The target was the tRNA (N6-threonylcarbamoyladenosine(37)-N6)-methyltransferase TrmO.

Target sequence: MIDDRNAVVLRPIGFIRSPFSDPAGMPIQPLGARGVRGAVEVLPEFFNGLADLEGFSRVILIYHFDRSEGFALRVVPFLDNCERGVFATRAPRRPNPIGLSVVRLLGVDGCRLSIEDVDILDGTPVLDIKPYVPSFDAYPDERNGWFGSRSTDAGTARADDRFSRATDRTEG

Starting minibinder: GREEDAALFGADPEASVARLLRFAARYYLRQFQRAGLSDDDFEAFFRARYPDVFRRYISPEEFDRILRRVIEEYRR

Predicted structure:
């Protein structure tokens, strides 16, 4: 459909409902979205895929930063003055502007998922939903690189401390 | 299977379907515009992609009205 012969074609399965209608009002960091209520409205043709989802307390949303234009392979994240490789960030201006958020699932009612901890603009197209399963999705004792917070990399963290808080400014 | 159960949309199925229509139309229109494709190409694609779901809850006149509003919104 799109002119690029090497493109992978993805379609939205649903859309985000959130209180954020303008990028200017978005949380800068994930913690700024704590407690924020929203929803995923799923297209009815995908309803049967929601079966059994309500048994999970958190889900992974994969979505398109559809308002982002262009990309950079090196970015200076918000509140940082050093360039980072884009793949070591969550910045939206990346070759494929795909976002990933882990949100609380409050309930499933037909094609509507009620969610919490929403850090996504209203109307954002959702590409996929996966369950969050802590037993194979969580690795709390690993290094956090330049993010530094709560890392066991005290020596490495000092080398990266000037770059902390870098990605949130560009990830909506 | 095709989804036919209006209960899927909660208390106001018409509002839910209209909102899904607007979001989907905005998304695909922007993709077509970014690819240099015409609004007519977008409209043909969109009507082929979403005919049955919207027709159960949205009249053809309402569907056309929403689509024209989305196109106008992105013309400028």
């Amino acid at each position: 459909m799109i002119d690029d012969r090497n493109a992978v074609v993805l379609r939205p399965i649903g859309f985000i409902r959130s209180p954020f209608s303008d990028p200017a009002g978005m949380p800068i960091q994930p913690l700024g979205a704590r407690g924020v209520r929203g929803a995923v409205e799923v297209l009815p043709e995908f309803f049967n895929g929601l079966a059994d989802l309500e048994g999970f307390s958190r889900v992974i949303l994969i979505y398109h930063f559809d308002r982002s234009e262009g990309f950079a392979l090196r970015v200076v994240p918000f509140l940082d003055n050093c360039e980072r490789g884009v793949f070591a960030t969550r910045a939206p201006r990346r070759p494929n502007p795909i976002g990933l958020s882990v949100v609380r699932l409050l309930g499933v009612d037909g094609c509507r998922l009620s969610i919490e901890d929403v850090d996504i603009l209203d109307g954002t197209p959702v590409l996929d939903i996966k369950p969050y399963v802590p037993s194979f999705d969580a690795y709390p004792d690993e290094r956090n690189g330049w993010f530094g917070s709560r890392s066991t990399d005290a020596g490495t963290a000092r080398a990266d401390d000037r770059f902390s808080r870098a990605t949130d400014r560009t990830e909506g | 299977g095709r989804e036919e159960d209006a209960a899927l949309f909660g208390a106001d199925p018409e509002a839910s379907v209209a909102r899904l229509l607007r979001f989907a139309a905005r998304y695909y229109l922007r993709q077509f515009q970014r690819a240099g494709l015409s609004d007519d190409d977008f409209e043909a694609f969109f009507r082929a992609r979403y005919p049955d779901v919207f027709r159960r809850y949205i009249s053809p006149e309402e569907f056309d009205r929403i689509l024209r509003r989305v196109i106008e919104e992105y013309r400028r």

All structures and binding effects described here were computed, not measured.

The first variant carried R19L/Q31Y/F32R in the binder's second helix. Arg19 had formed a salt bridge with the target's Glu41 and rested against its Arg17, despite the like charge there and on nearby Arg112. Gln31 had grazed the target's His64, and Phe32 had no steady contact. The prediction was a large loss of binding. No reliable pose emerged, possibly because leucine could not pair with Glu41, although any of the changes could have contributed.

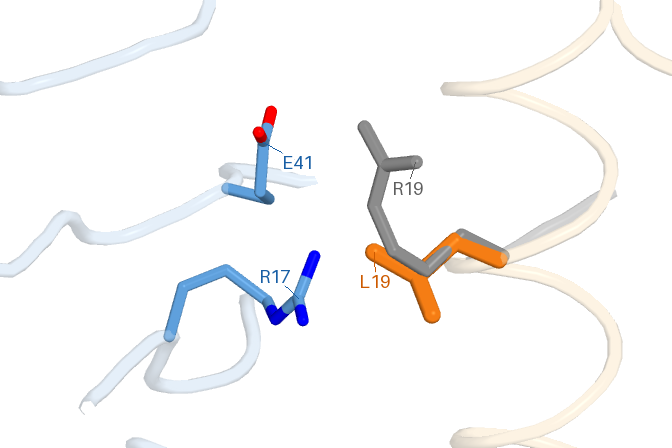
R19L beside the target's Arg17 and Glu41, with the old side chain gray, the new one orange and target residues blue. Only one of the repeated predictions is pictured each time, with dashes for its possible hydrogen bonds; the text counts only contacts that most of the models share.

In F23M/A35H/L37I, only Phe23 had been at the interface, lying against the target's Phe15, Arg17 and Gly123. The modelled complex appeared about as stable as that of the current lead, still the starting design. Met23 kept Phe15 and Arg17 and traded Gly123 for Glu41, suggesting that an aromatic ring was dispensable here.

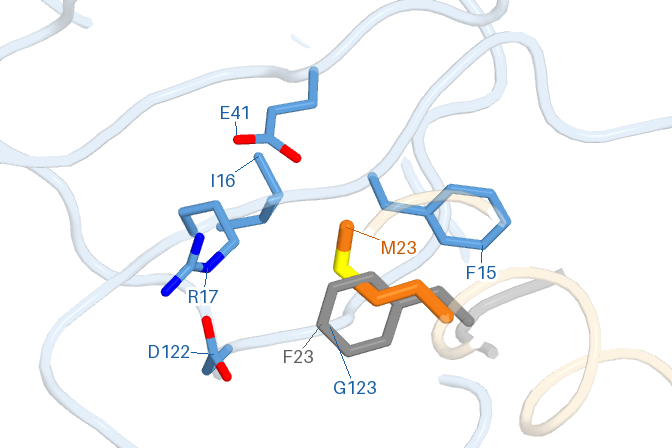
F23M with the target's Phe15, Arg17, Glu41 and Gly123.

L20V/F23Y/A24S altered the second helix where it met the target's strands. Leu20 had touched the target's Glu41 and Leu43, while Phe23 and Ala24 shared its Phe15. Predicted binding was impaired. Val20 reached only Glu41, Ser24 stayed on Phe15, and Tyr23 left Arg17 and hydrogen-bonded to the target's Asp122. The new bond may not have repaid the lost packing and the cost of placing hydroxyls near a nonpolar ring.

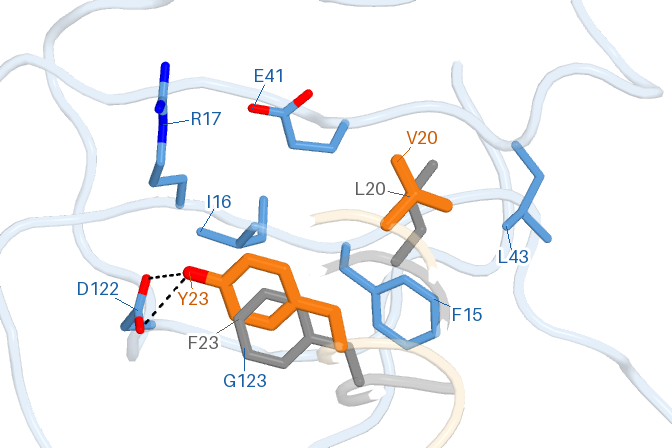
F23Y and L20V with the target's Phe15, Glu41, Leu43 and Asp122.

L20Y/Y27L/R49D replaced Leu20 and two other interface residues. Tyr27 had nestled among the target's Pro12, His64, Asp66 and Pro125, hydrogen-bonding to His64. Arg49, in the third helix, had paired with the target's Glu45. The computed effect on binding was strongly unfavorable, and the placement became uncertain. Crowding at position 20, loss of the Tyr27 ring and repulsion between Asp49 and Glu45 were all plausible causes.

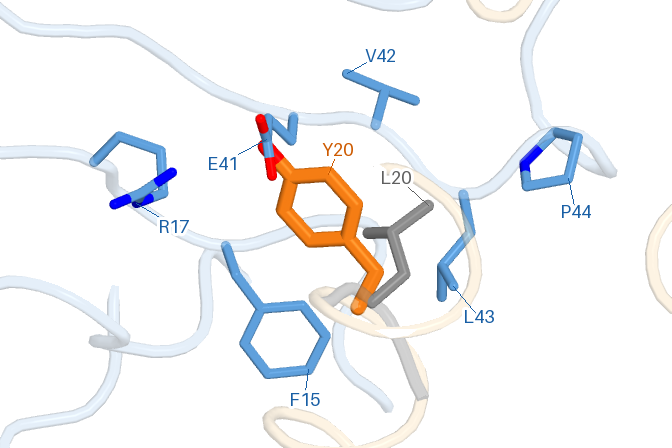
L20Y, laid onto the earlier pose, near the target's Phe15, Glu41 and Leu43.

Y27V/R30N/L37Y again replaced Tyr27, along with Arg30, which had brushed the target's Asp66 and Arg67, and the noncontacting loop residue Leu37. Binding was predicted to fall sharply, with no convincing complex. Valine was probably too short for the tyrosine's site and could offer His64 no side-chain hydrogen bond.

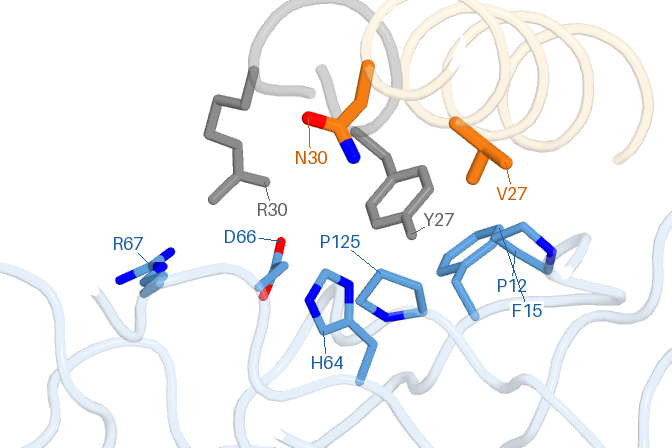
Y27V and R30N near the target's Pro12, His64, Asp66 and Arg67.

S16V/V17Q/L20V changed the early part of the second helix, where Ser16 and Val17 had no steady contacts and Leu20 lay on the target's Glu41 and Leu43. The modelled complex appeared far more stable, and this variant became the current lead.

The binder shifted. Val16 met the target's Glu41, Gln17 hydrogen-bonded to the backbone of its Val42 and touched Pro44, and Val20 fitted against its Phe15, Glu41 and Leu43. The binder's Tyr27, Val53 and Phe54 gained contacts, while Leu8 and Phe9 lost their hold on the target. Since L20V had also appeared in a weaker variant, the gain may have come from recruiting positions 16 and 17, or from the combination.

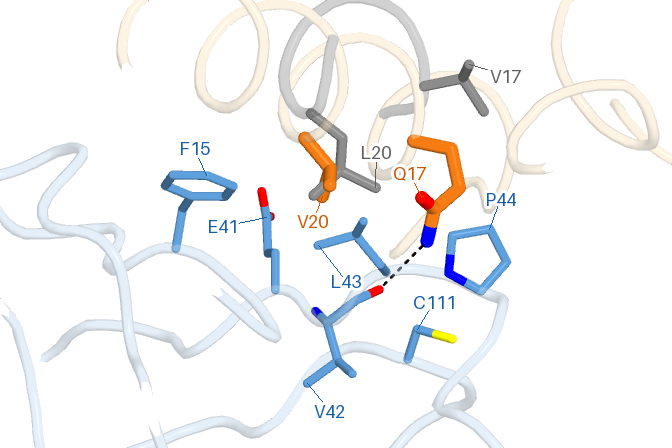
L20V and V17Q with the target's Phe15, Glu41, Val42, Leu43 and Pro44.

On this new lead came F9G/F23K/Y57Q. Phe9 had skimmed the target's Asp109, Phe23 still lay on its Phe15, Arg17 and Gly123, and the loop residue Tyr57 rested on its Pro44. Predicted binding was severely impaired, and no dependable pose was found. Lys23 may have been repelled by the target's Arg17, while Gln57 gave up a ring well suited to stacking on proline.

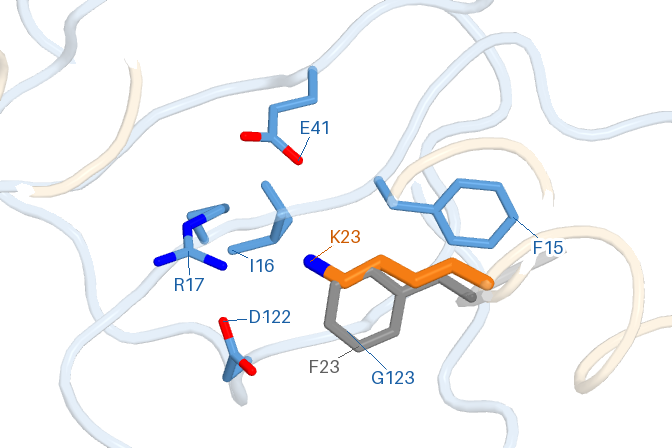
F23K with the target's Phe15, Arg17 and Gly123.

F23W/R49E/Y57S revisited Phe23 and Tyr57 and replaced Arg49, the partner of the target's Glu45. The expected effect on binding was very unfavorable, leaving the pose unresolved. Tryptophan may have been too bulky, Glu49 would have faced a like charge, and serine offered Pro44 little surface.

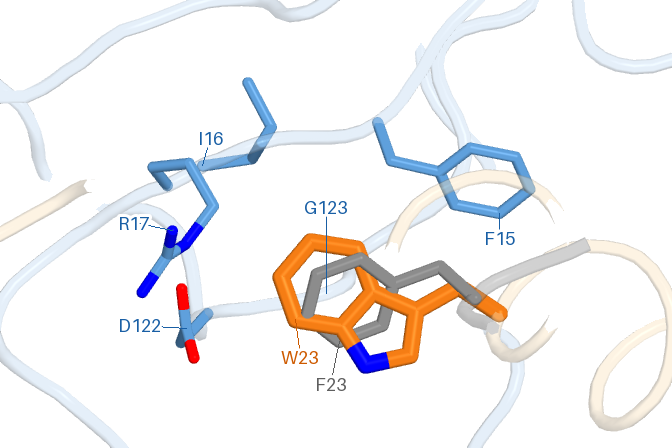
F23W with the target's Phe15, Arg17 and Gly123.

In A11V/V20N/Y50P, Val20 had been seated on the target's Phe15, Glu41 and Leu43. Ala11 had lightly touched the target's Asp109 and Arg112, and Tyr50 its Leu43. The calculation indicated a large loss of binding, without a credible pose. Asparagine likely suited the largely nonpolar patch poorly, and proline may have disrupted the third helix.

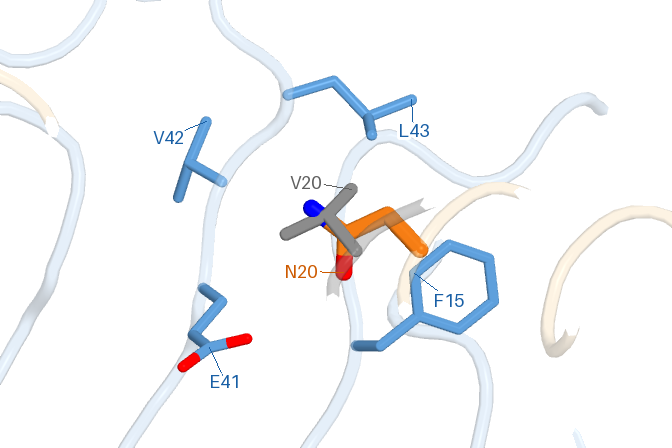
V20N with the target's Phe15, Glu41, Val42 and Leu43.

A24L/Y27M/R34H followed. Ala24 had sat on the target's Phe15, which Tyr27 now touched alongside its earlier partners. Arg34 had bonded to the backbone of the target's Asp66 and paired with its Glu69. The complex appeared much less stable than the current lead's and could not be modelled with confidence. Leucine may have crowded Phe15, methionine lacked the tyrosine hydroxyl, and histidine lacked arginine's reach.

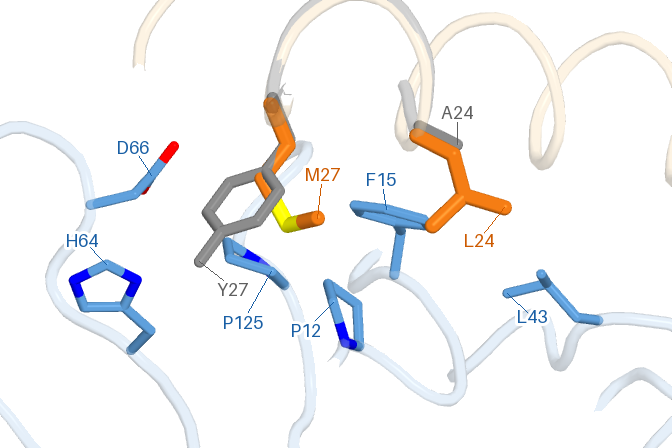
Y27M and A24L, laid onto the earlier pose, near the target's Pro12, Phe15 and His64.

L8E/F9H/A11T changed the first helix and the following loop. Leu8 no longer had a steady contact, Phe9 only grazed the target's Asp109, and Ala11 grazed its Asp109 and Arg112. Predicted binding was improved, making this the current lead. Glu8 made a backbone hydrogen bond to the target's Arg17, Thr11 settled against its Arg112, and His9 had no steady partner. The binder's Phe23 lost Arg17, and Arg34 lost its salt bridge. An acidic, more polar segment may have better suited the target's arginines, though no single change could be credited.

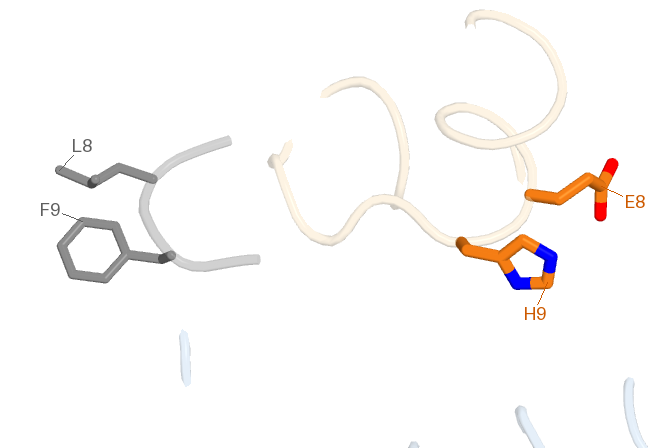
L8E and F9H, with the old binder laid onto the new pose and no target residue close enough to draw.

G1D/D5A/I71L involved residues near the binder's ends, none in steady contact with the target. The computed effect on binding was essentially neutral. The replacements also stayed clear of the interface, which probably explained the tolerance.

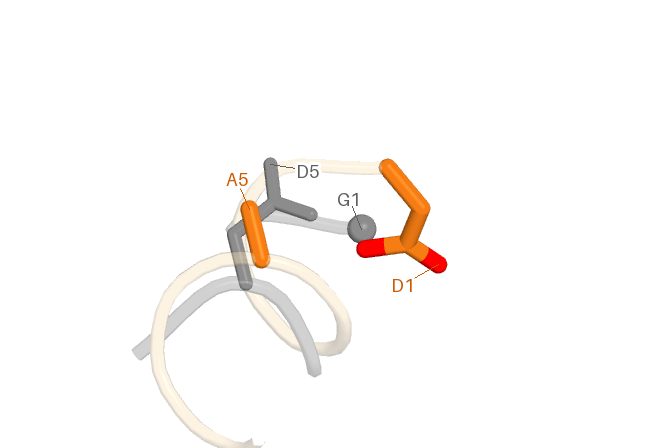
G1D and D5A, with no target residue close enough to draw.

In F23A/Y28G/L37R, Phe23 had covered the target's Phe15 and Gly123, Tyr28 had brushed its Arg11 and Pro12, and Leu37 had no partner. The prediction was little change in binding, so the lead stood. Ala23 kept Phe15, while Gly28 and Arg37 made no steady contact. The binder's Val20 lost Phe15, but Arg34 regained its salt bridge to the target's Glu69, perhaps compensating.

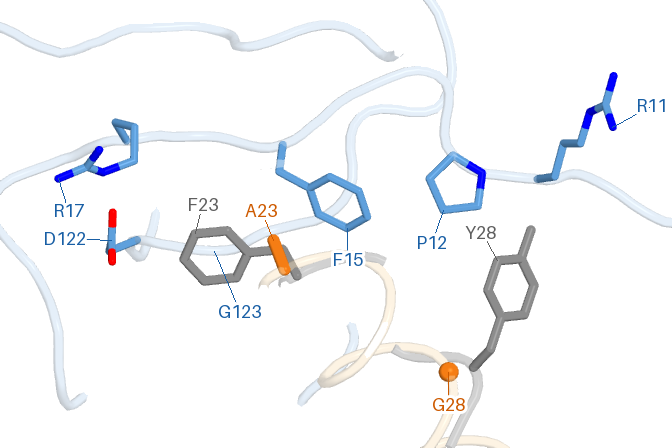
F23A and Y28G near the target's Arg11, Pro12, Phe15 and Gly123.

F23A/D40A/A44R removed the same ring from the target's Phe15 and Gly123, this time with changes at two noncontacting positions in the third helix. The modelled complex appeared about as stable as the current lead's, which was retained. Ala23 again touched Phe15, and the Arg34 salt bridge returned. A large side chain at position 23 thus seemed unnecessary.

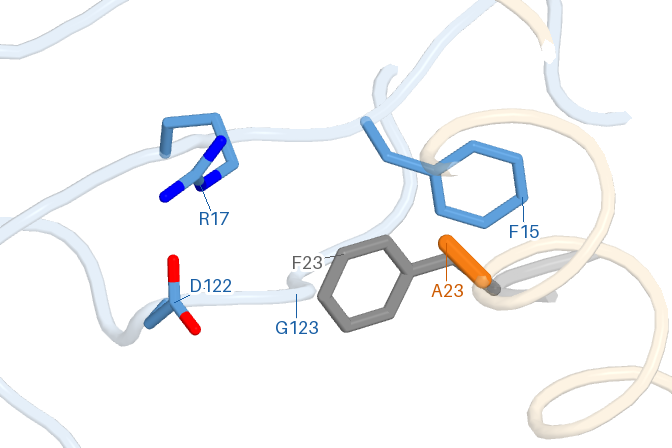
F23A with the target's Phe15, Arg17, Asp122 and Gly123.

R19Q/Y27F/Y50V replaced Arg19, paired with the target's Glu41, and Tyr27, bonded to its His64. Tyr50 had lightly touched the target's Arg11, Leu43 and Glu45. Predicted binding was badly impaired, with no trustworthy pose. Phenylalanine kept the ring but not the hydroxyl, and glutamine was polar but uncharged, so losing either directed interaction may have mattered.

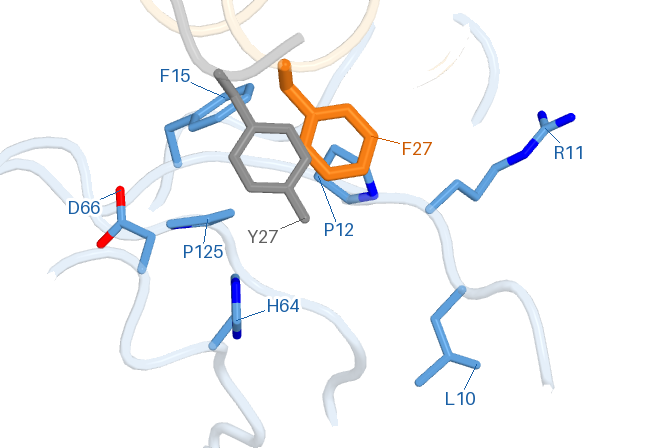
Y27F with the target's Pro12, Phe15, His64, Asp66 and Pro125.

R19Y/Y50F/V53S changed Arg19 and Tyr50 again, together with Val53, which had lain on the target's Pro44 and Glu45. The computed effect on binding was strongly unfavorable, and the binder found no well-defined position. Losing the Glu41 salt bridge was again a likely cause, as was weaker packing by Ser53.

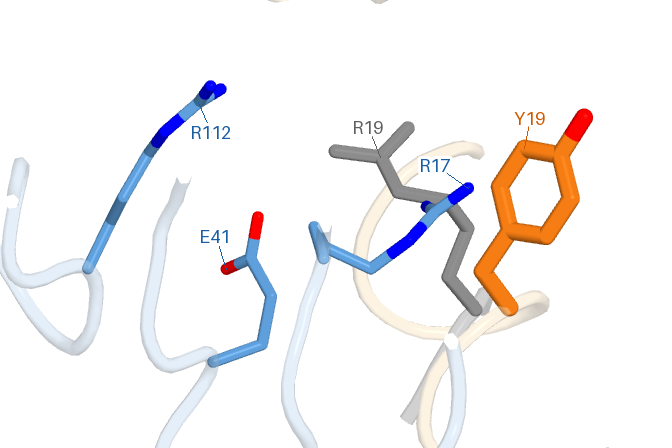
R19Y with the target's Arg17, Glu41 and Arg112.

The best design overall combined S16V/V17Q/L20V with L8E/F9H/A11T. It was predicted to bind far better than the starting design, through a confidently modelled interface.

Final sequence: GREEDAAEHGTDPEAVQARVLRFAARYYLRQFQRAGLSDDDFEAFFRARYPDVFRRYISPEEFDRILRRVIEEYRR

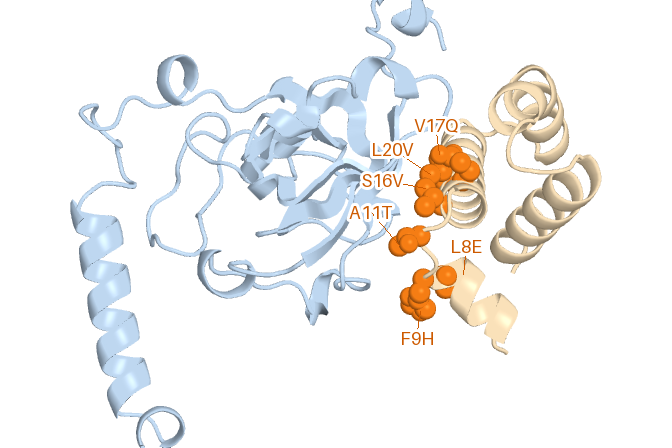
The final complex, with the target pale blue, the binder pale orange and side chains differing from the start as orange spheres.

For this target, the predictions favored an interface carried by the binder's second helix. Compact valines at 16 and 20 covered the target's strand around Glu41, glutamine at 17 bonded to its Val42 backbone, and alanine at 24 sat on its Phe15. Arginine at 19 paired with the target's Glu41, and tyrosine at 27 supplied both a ring and a hydrogen bond to its His64. Every variant replacing either fared far worse, though always with other changes present.

Around this core, the models favored keeping the binder's Arg34 by the target's Asp66, Arg49 opposite its Glu45, and Val53, Phe54 and Tyr57 on its Pro44, with Glu8 and Thr11 near its Arg17 and Arg112. Position 23 accepted phenylalanine, methionine or alanine. With the caution that no change was tested alone, the predictions argued against tyrosine, tryptophan or lysine at 23, bulky or polar residues at 20 and 24, acids at 49, and proline within the third helix.